A loop glutamine, lying close between two prolines, stood out as a polar residue in a site otherwise rich in methionine, proline and valine. The site belonged to an ester cyclase, the target for a helical minibinder of 63 residues.

Target sequence: MSEQNKATAKRLFDAWNARDLDVFDELMSADAIDHDPQNPFAEVHGPDGIKRLVQMYLAAFSDQRFLVNEQIAEGDFVTTRWTGTGTNDGEMMGMPATGKSAVVQGITINRFRDGKIVESWATWDTLGMMQQLGVVPSAHSATT

Starting binder sequence: YRDELVRLLEEVAEAAEHKPGPKAFMRKLLKLNAPQIIRYYDENGTPEDYEEMLDFLREVLED

Structure prediction before any mutation:
């Protein structure tokens, strides 16, 4: 039911915050597909792909966390609006750590079948992240 | 400067589609944001800002 699917989608974020990656095996179909265009591990379906993605983020942002702001469910879909935070204290993207922090907002959509995630989409303020880390200049930076 | 920025961003986008490696995430981020980056430099770019960004993009393209 939609309420159970909302709880499952939230558990994904809670597991990420807890660094409890084995929980993803319970939440996702083994062949789940991630359509996130930023994800370099999208070819690795199911929980194994997401675990690699999480490990990449945590290597670069060891204090990274999510705040789940709102969830909306309709049919087999759950949309989660979230805020992500982290400090870039490790090497990622082949580039040295910046030491800077970022706060970004994003949306994840999960499609469910039989109570498990089978497809996911995500978008989030990646430009804002790059600007806050000083990798890409911002309008605020240009005016000062 | 602008033509070179566009060319390098196009090369980054191509590498993001076809080249795995440690820089794959940064390349995908730059591909997704290329129109906004180009707009920023159209509106605000000094020669110094352009040179800095071009150097960064060249580094991102290195394996």
């Amino acid at each position: 039911m939609s309420e159970q699917n909302k709880a499952t989608a939230k558990r994904l974020f809670d597991a990420w915050n807890a660094r409890d990656l084995d929980v993803f095996d319970e939440l996702m179909s083994a062949d789940a597909i991630d359509h996130d265009p930023q994800n370099p591990f999208a070819e690795v379906h199911g929980p194994d792909g997401i675990k690699r993605l999480v490990q990449m983020y945590l290597a670069a942002f060891s204090d990274q966390r999510f705040l789940v702001n709102e969830q909306i469910a309709e049919g087999d879909f759950v949309t989660t609006r979230w805020t992500g935070t982290g400090t870039n204290d490790g090497e990622m993207m082949g580039m040295p750590a910046t030491g800077k922090s970022a706060v970004v907002q994003g949306i994840t959509i999960n499609r469910f079948r039989d109570g498990k995630i089978v497809e996911s989409w995500a978008t989030w303020d990646t430009l804002g992240m790059m600007q806050q880390l000083g990798v890409v200049p911002s309008a605020h930076s240009a005016t000062t | 400067y602008r033509d070179e920025l566009v060319r390098l961003l196009e090369e980054v986008a191509e590498a993001a589609e076809h080249k795995p490696g440690p820089k794959a995430f940064m390349r995908k981020l730059l591909k997704l944001n290329a129109p906004q980056i180009i707009r920023y430099y159209d509106e605000n770019g000094t020669p110094e800002d352009y040179e800095e960004m071009l150097d960064f993009l060249r580094e991102v393209l290195e394996d």

All structures and outcomes described here were computed predictions, unverified by experiment.

The complex bearing the binder edit p.Pro22Arg was predicted to be about as tight as that of the parent sequence, the best design so far. A rigid loop residue became flexible and cationic, but neither binder could be placed reliably on the target, and the edit was dropped.

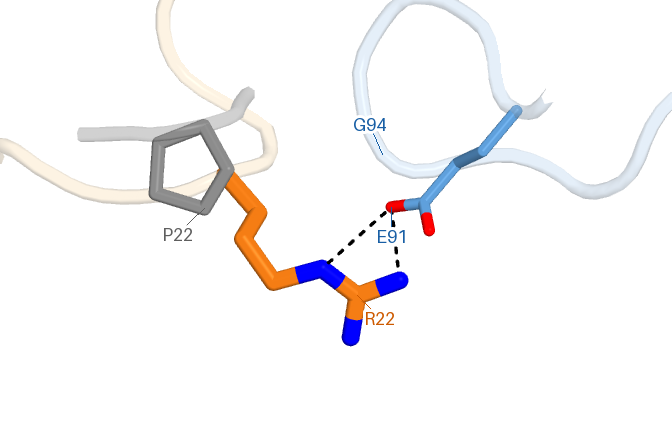
The edit p.Pro22Arg, with the old side chain in gray, the new one in orange, and target Glu91 and Gly94 in blue. Each close-up shows one of several predicted models, with close polar atoms joined by dashes; the description keeps to bonds found in a majority of the models.

The edit p.Leu32Ile was modelled as binding-neutral and was not kept. It moved a side-chain branch closer to the backbone of helix 2, and the binding mode remained unresolved.

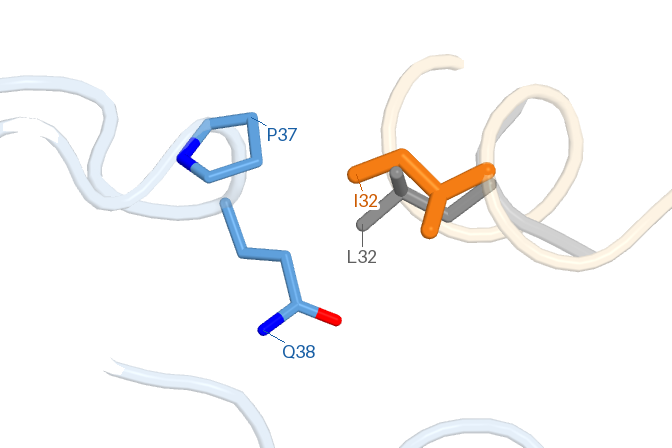
The edit p.Leu32Ile with target Pro37 and Gln38.

Taken on its own, p.Phe56Ile appeared neutral for predicted binding and was set aside. With or without this aromatic ring in helix 3, the binder had no dependable placement.

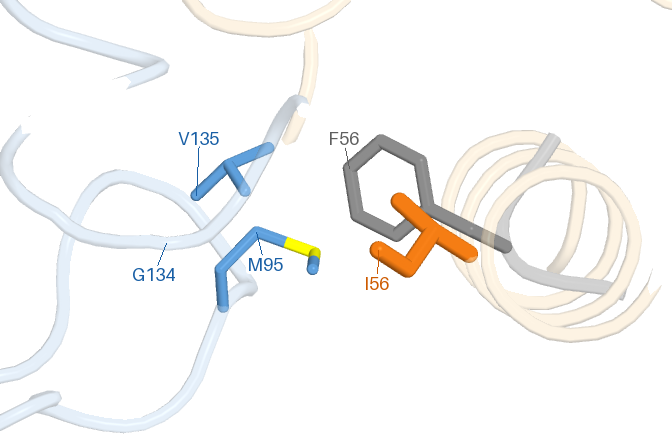
The edit p.Phe56Ile with target Met95, Gly134 and Val135.

The candidate bearing p.Asn33Ile was expected to bind much like the parent sequence, which was retained. Exchanging an amide for a hydrocarbon in helix 2 left the interface undefined.

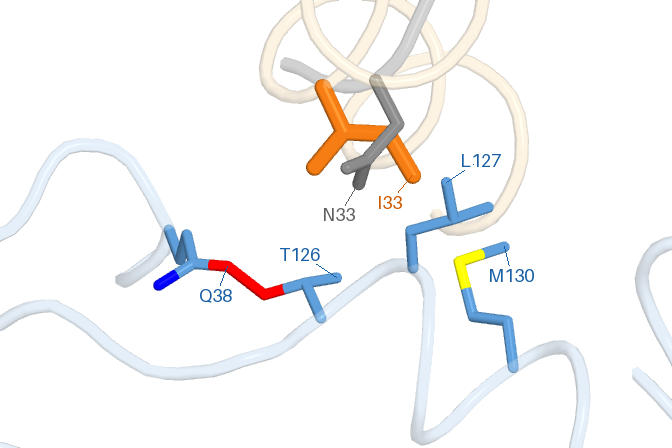
The edit p.Asn33Ile with target Gln38, Thr126, Leu127 and Met130.

The edit p.Met26Gln was computed to be binding-neutral and was discarded. Making helix 2 more polar here also failed to settle the binder's position.

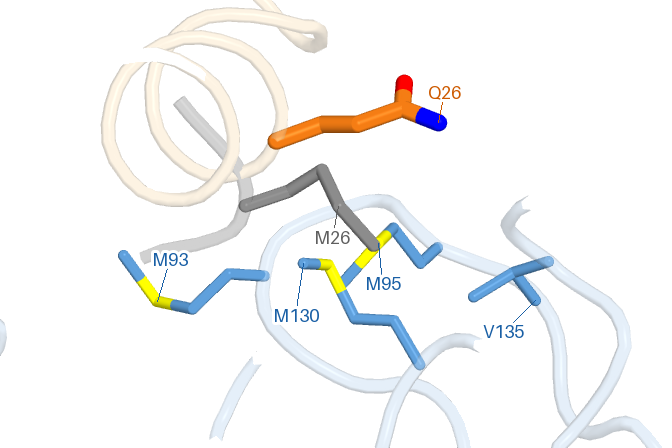
The edit p.Met26Gln with target Met93, Met95, Met130 and Val135.

By itself, p.Lys28Ser appeared to leave predicted binding unchanged and was not adopted. It removed a long cationic side chain from helix 2, but there was no reliable interface against which to judge that loss.

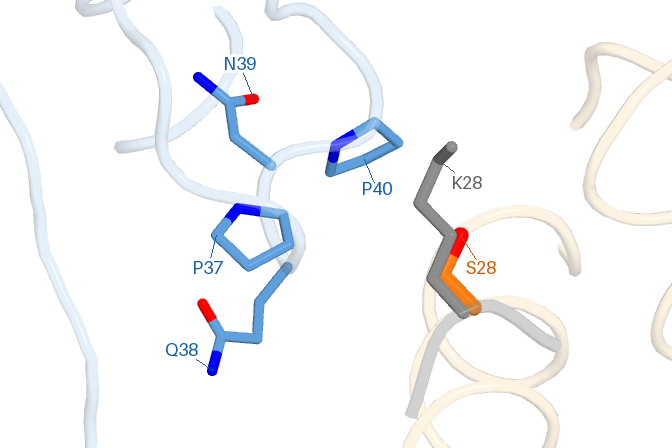
The edit p.Lys28Ser with target Pro37 through Pro40.

The complex bearing p.Asp49Glu was predicted to be tighter, and this candidate became the parent sequence. The binder could now be placed on the target, although its Glu49, in helix 3, made no persistent contact that would explain the gain. Glutamate favors helices more than aspartate does, so it may have steadied the fold.

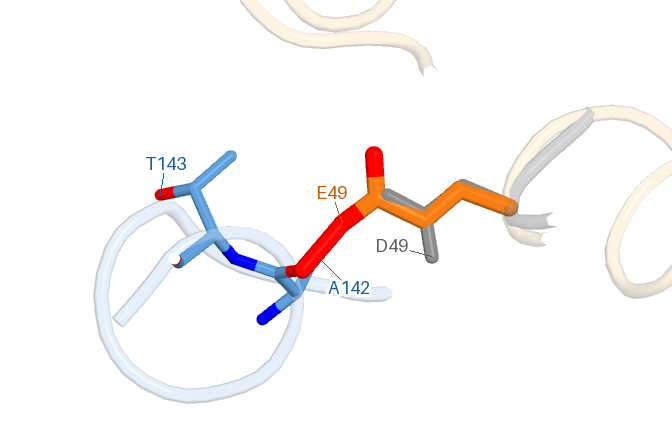
The edit p.Asp49Glu with target Ala142 and Thr143.

The edit p.Leu29Tyr was a predicted loss for binding and was rejected. Binder Leu29, in helix 2, had nestled against target Gln38, Thr126 and Met130, whereas the tyrosine candidate had no well-defined placement. A larger ring with a polar tip probably fitted this space poorly.

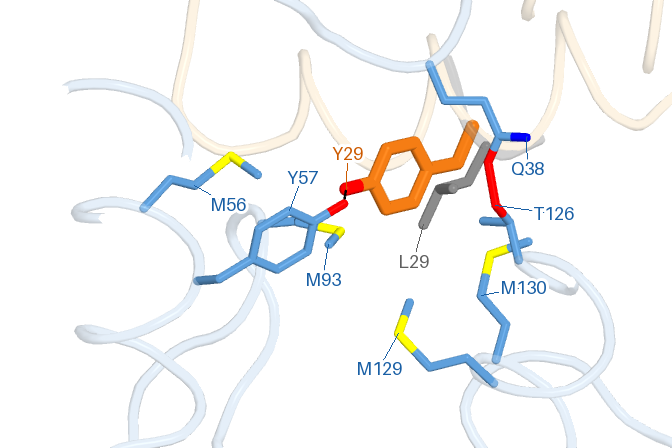
The edit p.Leu29Tyr with target residues including Gln38, Thr126 and Met130.

Taken alone, p.Lys28Met appeared to disfavor modelled binding strongly and was dropped. Binder Lys28 had lain along target Gln38, Asn39 and Pro40, and with methionine the binding mode became uncertain. Since methionine offers a similar flexible stem, the lysine amine may have mattered beside this polar loop.

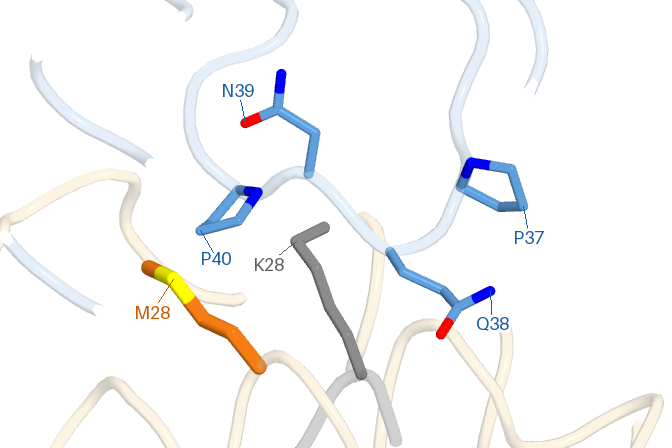
The edit p.Lys28Met with target Pro37 through Pro40.

The complex bearing p.Lys28Tyr was predicted to be looser, so the parent sequence stood. No reliable arrangement replaced the lysine's contacts with target Gln38, Asn39 and Pro40, suggesting that a ring and hydroxyl were poor substitutes for a flexible amine.

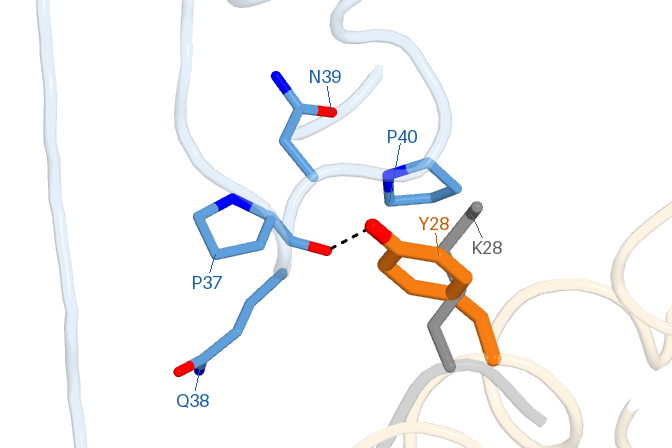
The edit p.Lys28Tyr with target Pro37 through Pro40.

The edit p.Lys28Glu was a large computed loss and was discarded. Reversing the charge beside the same target loop again left the binder without a clear position. Together, the edits here suggested a preference for lysine once an interface had formed, as the neutral serine edit had been made before one was defined.

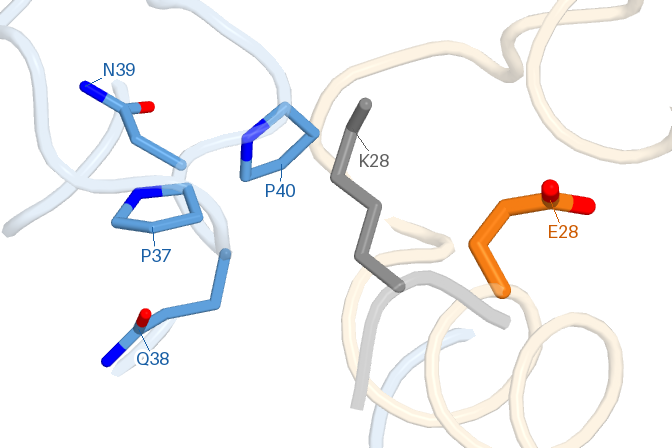
The edit p.Lys28Glu, laid onto the earlier design's pose, with target Pro37 through Pro40.

On its own, p.Tyr41Phe appeared to favor predicted binding and was carried forward. Both rings, in helix 2, rested on target Pro137. Elsewhere, binder Leu30 gained contact with target Met130, while binder Pro22 lost a backbone hydrogen bond to target Gly94. Removing the hydroxyl may have better suited the nonpolar proline surface.

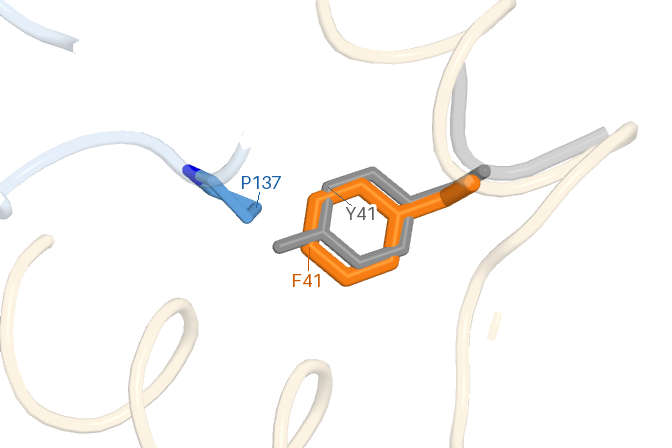
The edit p.Tyr41Phe with target Pro137.

The complex bearing p.Phe25Tyr was expected to be looser, and the edit was not kept. Binder Phe25, in helix 2, had sat among target Gln38, Pro40, Met56, Tyr57, Met93 and Trp124. Tyrosine hydrogen-bonded to the target Gln38 backbone but lost Tyr57 and Trp124, and binder Lys23 parted from target Gly94 and Met95. Accommodating the hydroxyl in this largely hydrophobic pocket probably cost more than new hydrogen bonds, here and elsewhere, returned.

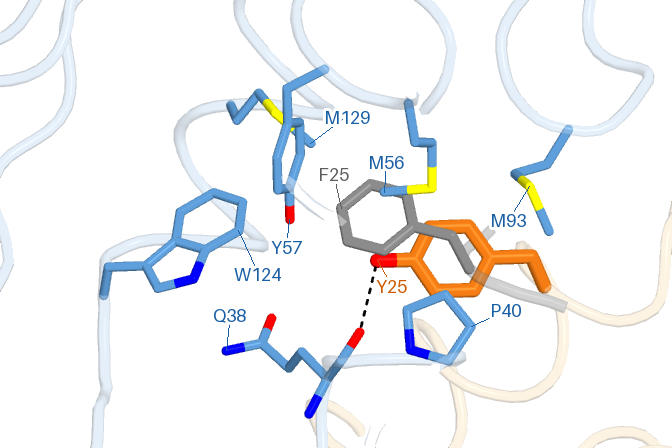
The edit p.Phe25Tyr with target residues including Gln38, Met56, Tyr57 and Trp124.

The edit p.Tyr40Glu was a large predicted gain and entered the parent sequence. Binder Tyr40, in helix 2, had leaned on target Pro137, Ser138 and Ala139, whereas glutamate formed a hydrogen bond with target Gln131. The binder shifted, and its Phe25 gained a backbone hydrogen bond to target Gln38 and contacts with target Met95 and Met130. In exchange, binder Lys23 left target Gly94 and Met95, and binder Lys28 left target Asn39. The benefit may have come from reseating the helix as well as from the new polar pairing.

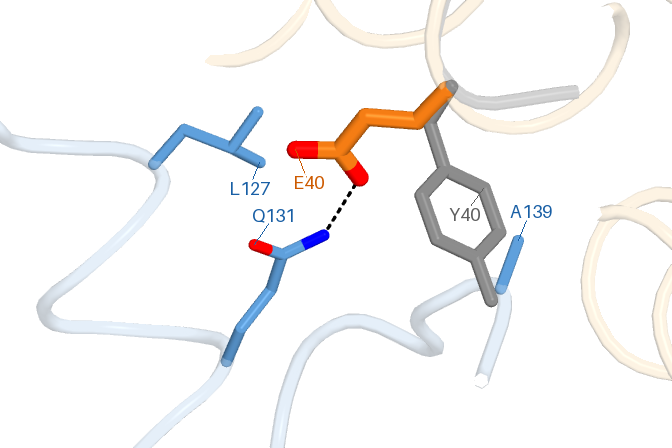
The edit p.Tyr40Glu, the old binder laid onto the new pose, with target Leu127, Gln131 and Ala139.

In isolation, p.Glu52Arg appeared to disfavor computed binding strongly and was rejected. Binder Glu52, in helix 3, had pressed against target Pro137, which arginine only grazed. The backbones of binder Phe25 and Leu29 also lost their hydrogen bonds to target Gln38, suggesting that the longer, oppositely charged side chain disturbed the seating of the whole binder.

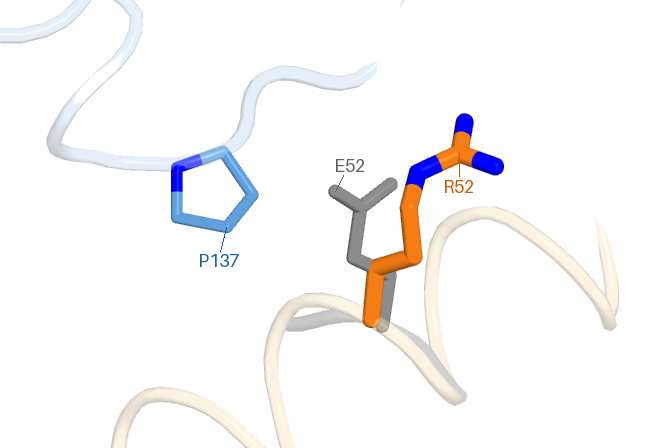
The edit p.Glu52Arg with target Pro137.

The complex bearing p.Pro22Tyr was predicted to be about as tight as that of the parent sequence, which was retained. Proline had only brushed target Met93, whereas tyrosine made a backbone-to-backbone hydrogen bond with it and lay against both Met93 and Met95. However, binder Phe25 lost target Met56 and Met95, and binder Met26 also lost Met95, so the changes plausibly cancelled.

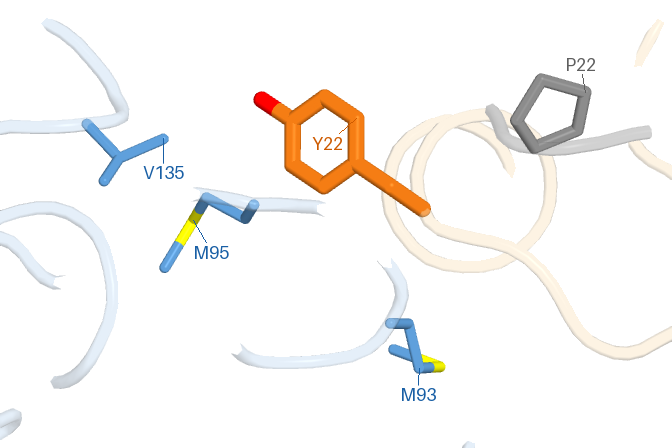
The edit p.Pro22Tyr, the old binder laid onto the new pose, with target Met93, Met95 and Val135.

The edit p.Met53Asn was a large loss for modelled binding and was dropped. In helix 3, asparagine kept the methionine's contact with target Pro137 and added Val136, but binder Phe25 lost its hydrogen bond to target Gln38 and its packing against Met95 and Met130. A short polar amide probably matched the valine and proline poorly, even while touching both.

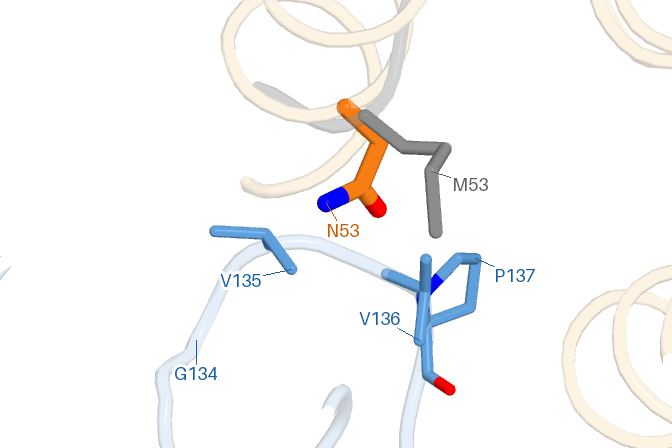
The edit p.Met53Asn, the old binder laid onto the new pose, with target Gly134 through Pro137.

Taken on its own, p.Phe25Val appeared to weaken predicted binding greatly and was not adopted. Valine still reached target Pro40, Met56 and Met93, but not Gln38, Met95 or Met130, and the backbone hydrogen bonds from binder positions 25 and 29 to target Gln38 disappeared. Read alongside the tyrosine candidate, this suggested that the pocket preferred a side chain both large and nonpolar.

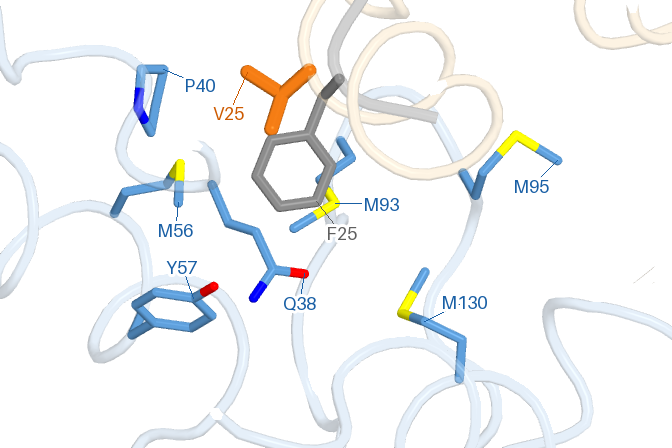
The edit p.Phe25Val with target residues including Gln38, Met56, Met93, Met95 and Met130.

The best design combined p.Tyr40Glu, p.Tyr41Phe and p.Asp49Glu. It was predicted to bind far better than the starting binder, through a confidently modelled interface.

Final binder sequence: YRDELVRLLEEVAEAAEHKPGPKAFMRKLLKLNAPQIIREFDENGTPEEYEEMLDFLREVLED

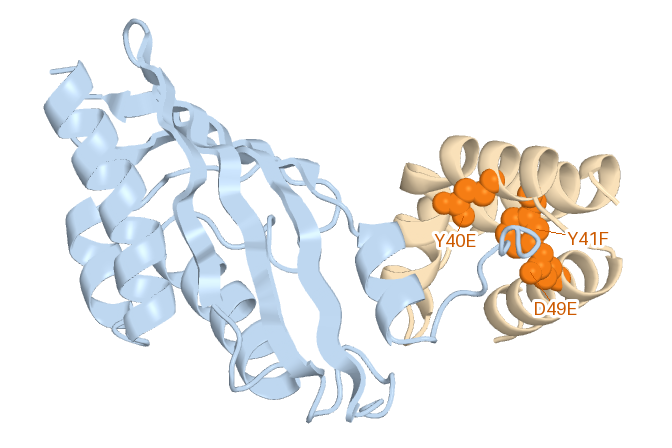
The final complex, with the target in pale blue, the binder in pale orange, and side chains differing from the start as orange spheres.

Overall, the predictions favored an interface carried mainly by binder helix 2. Phenylalanine at position 25 filled the target's methionine-rich pocket, leucine at 29 fitted against target Thr126 and Met130, and both backbones hydrogen-bonded to target Gln38. Lysine was favored at 28, where it finally bonded to the target Pro37 backbone, and glutamate at 40, paired with target Gln131. Phenylalanine was preferred at 41 and glutamate at 49, both ending beside target Ala139. In helix 3, binder Glu52 and Met53 were favored against target Pro137. Binder Met26, Leu32, Asn33 and Phe56 also joined the final interface, but were edited only before it was defined, so their tolerance remained unknown. The predictions disfavored a hydroxyl or a small side chain at binder position 25, a bulky ring at 29, loss of lysine at 28, arginine at 52 and a short polar residue at 53.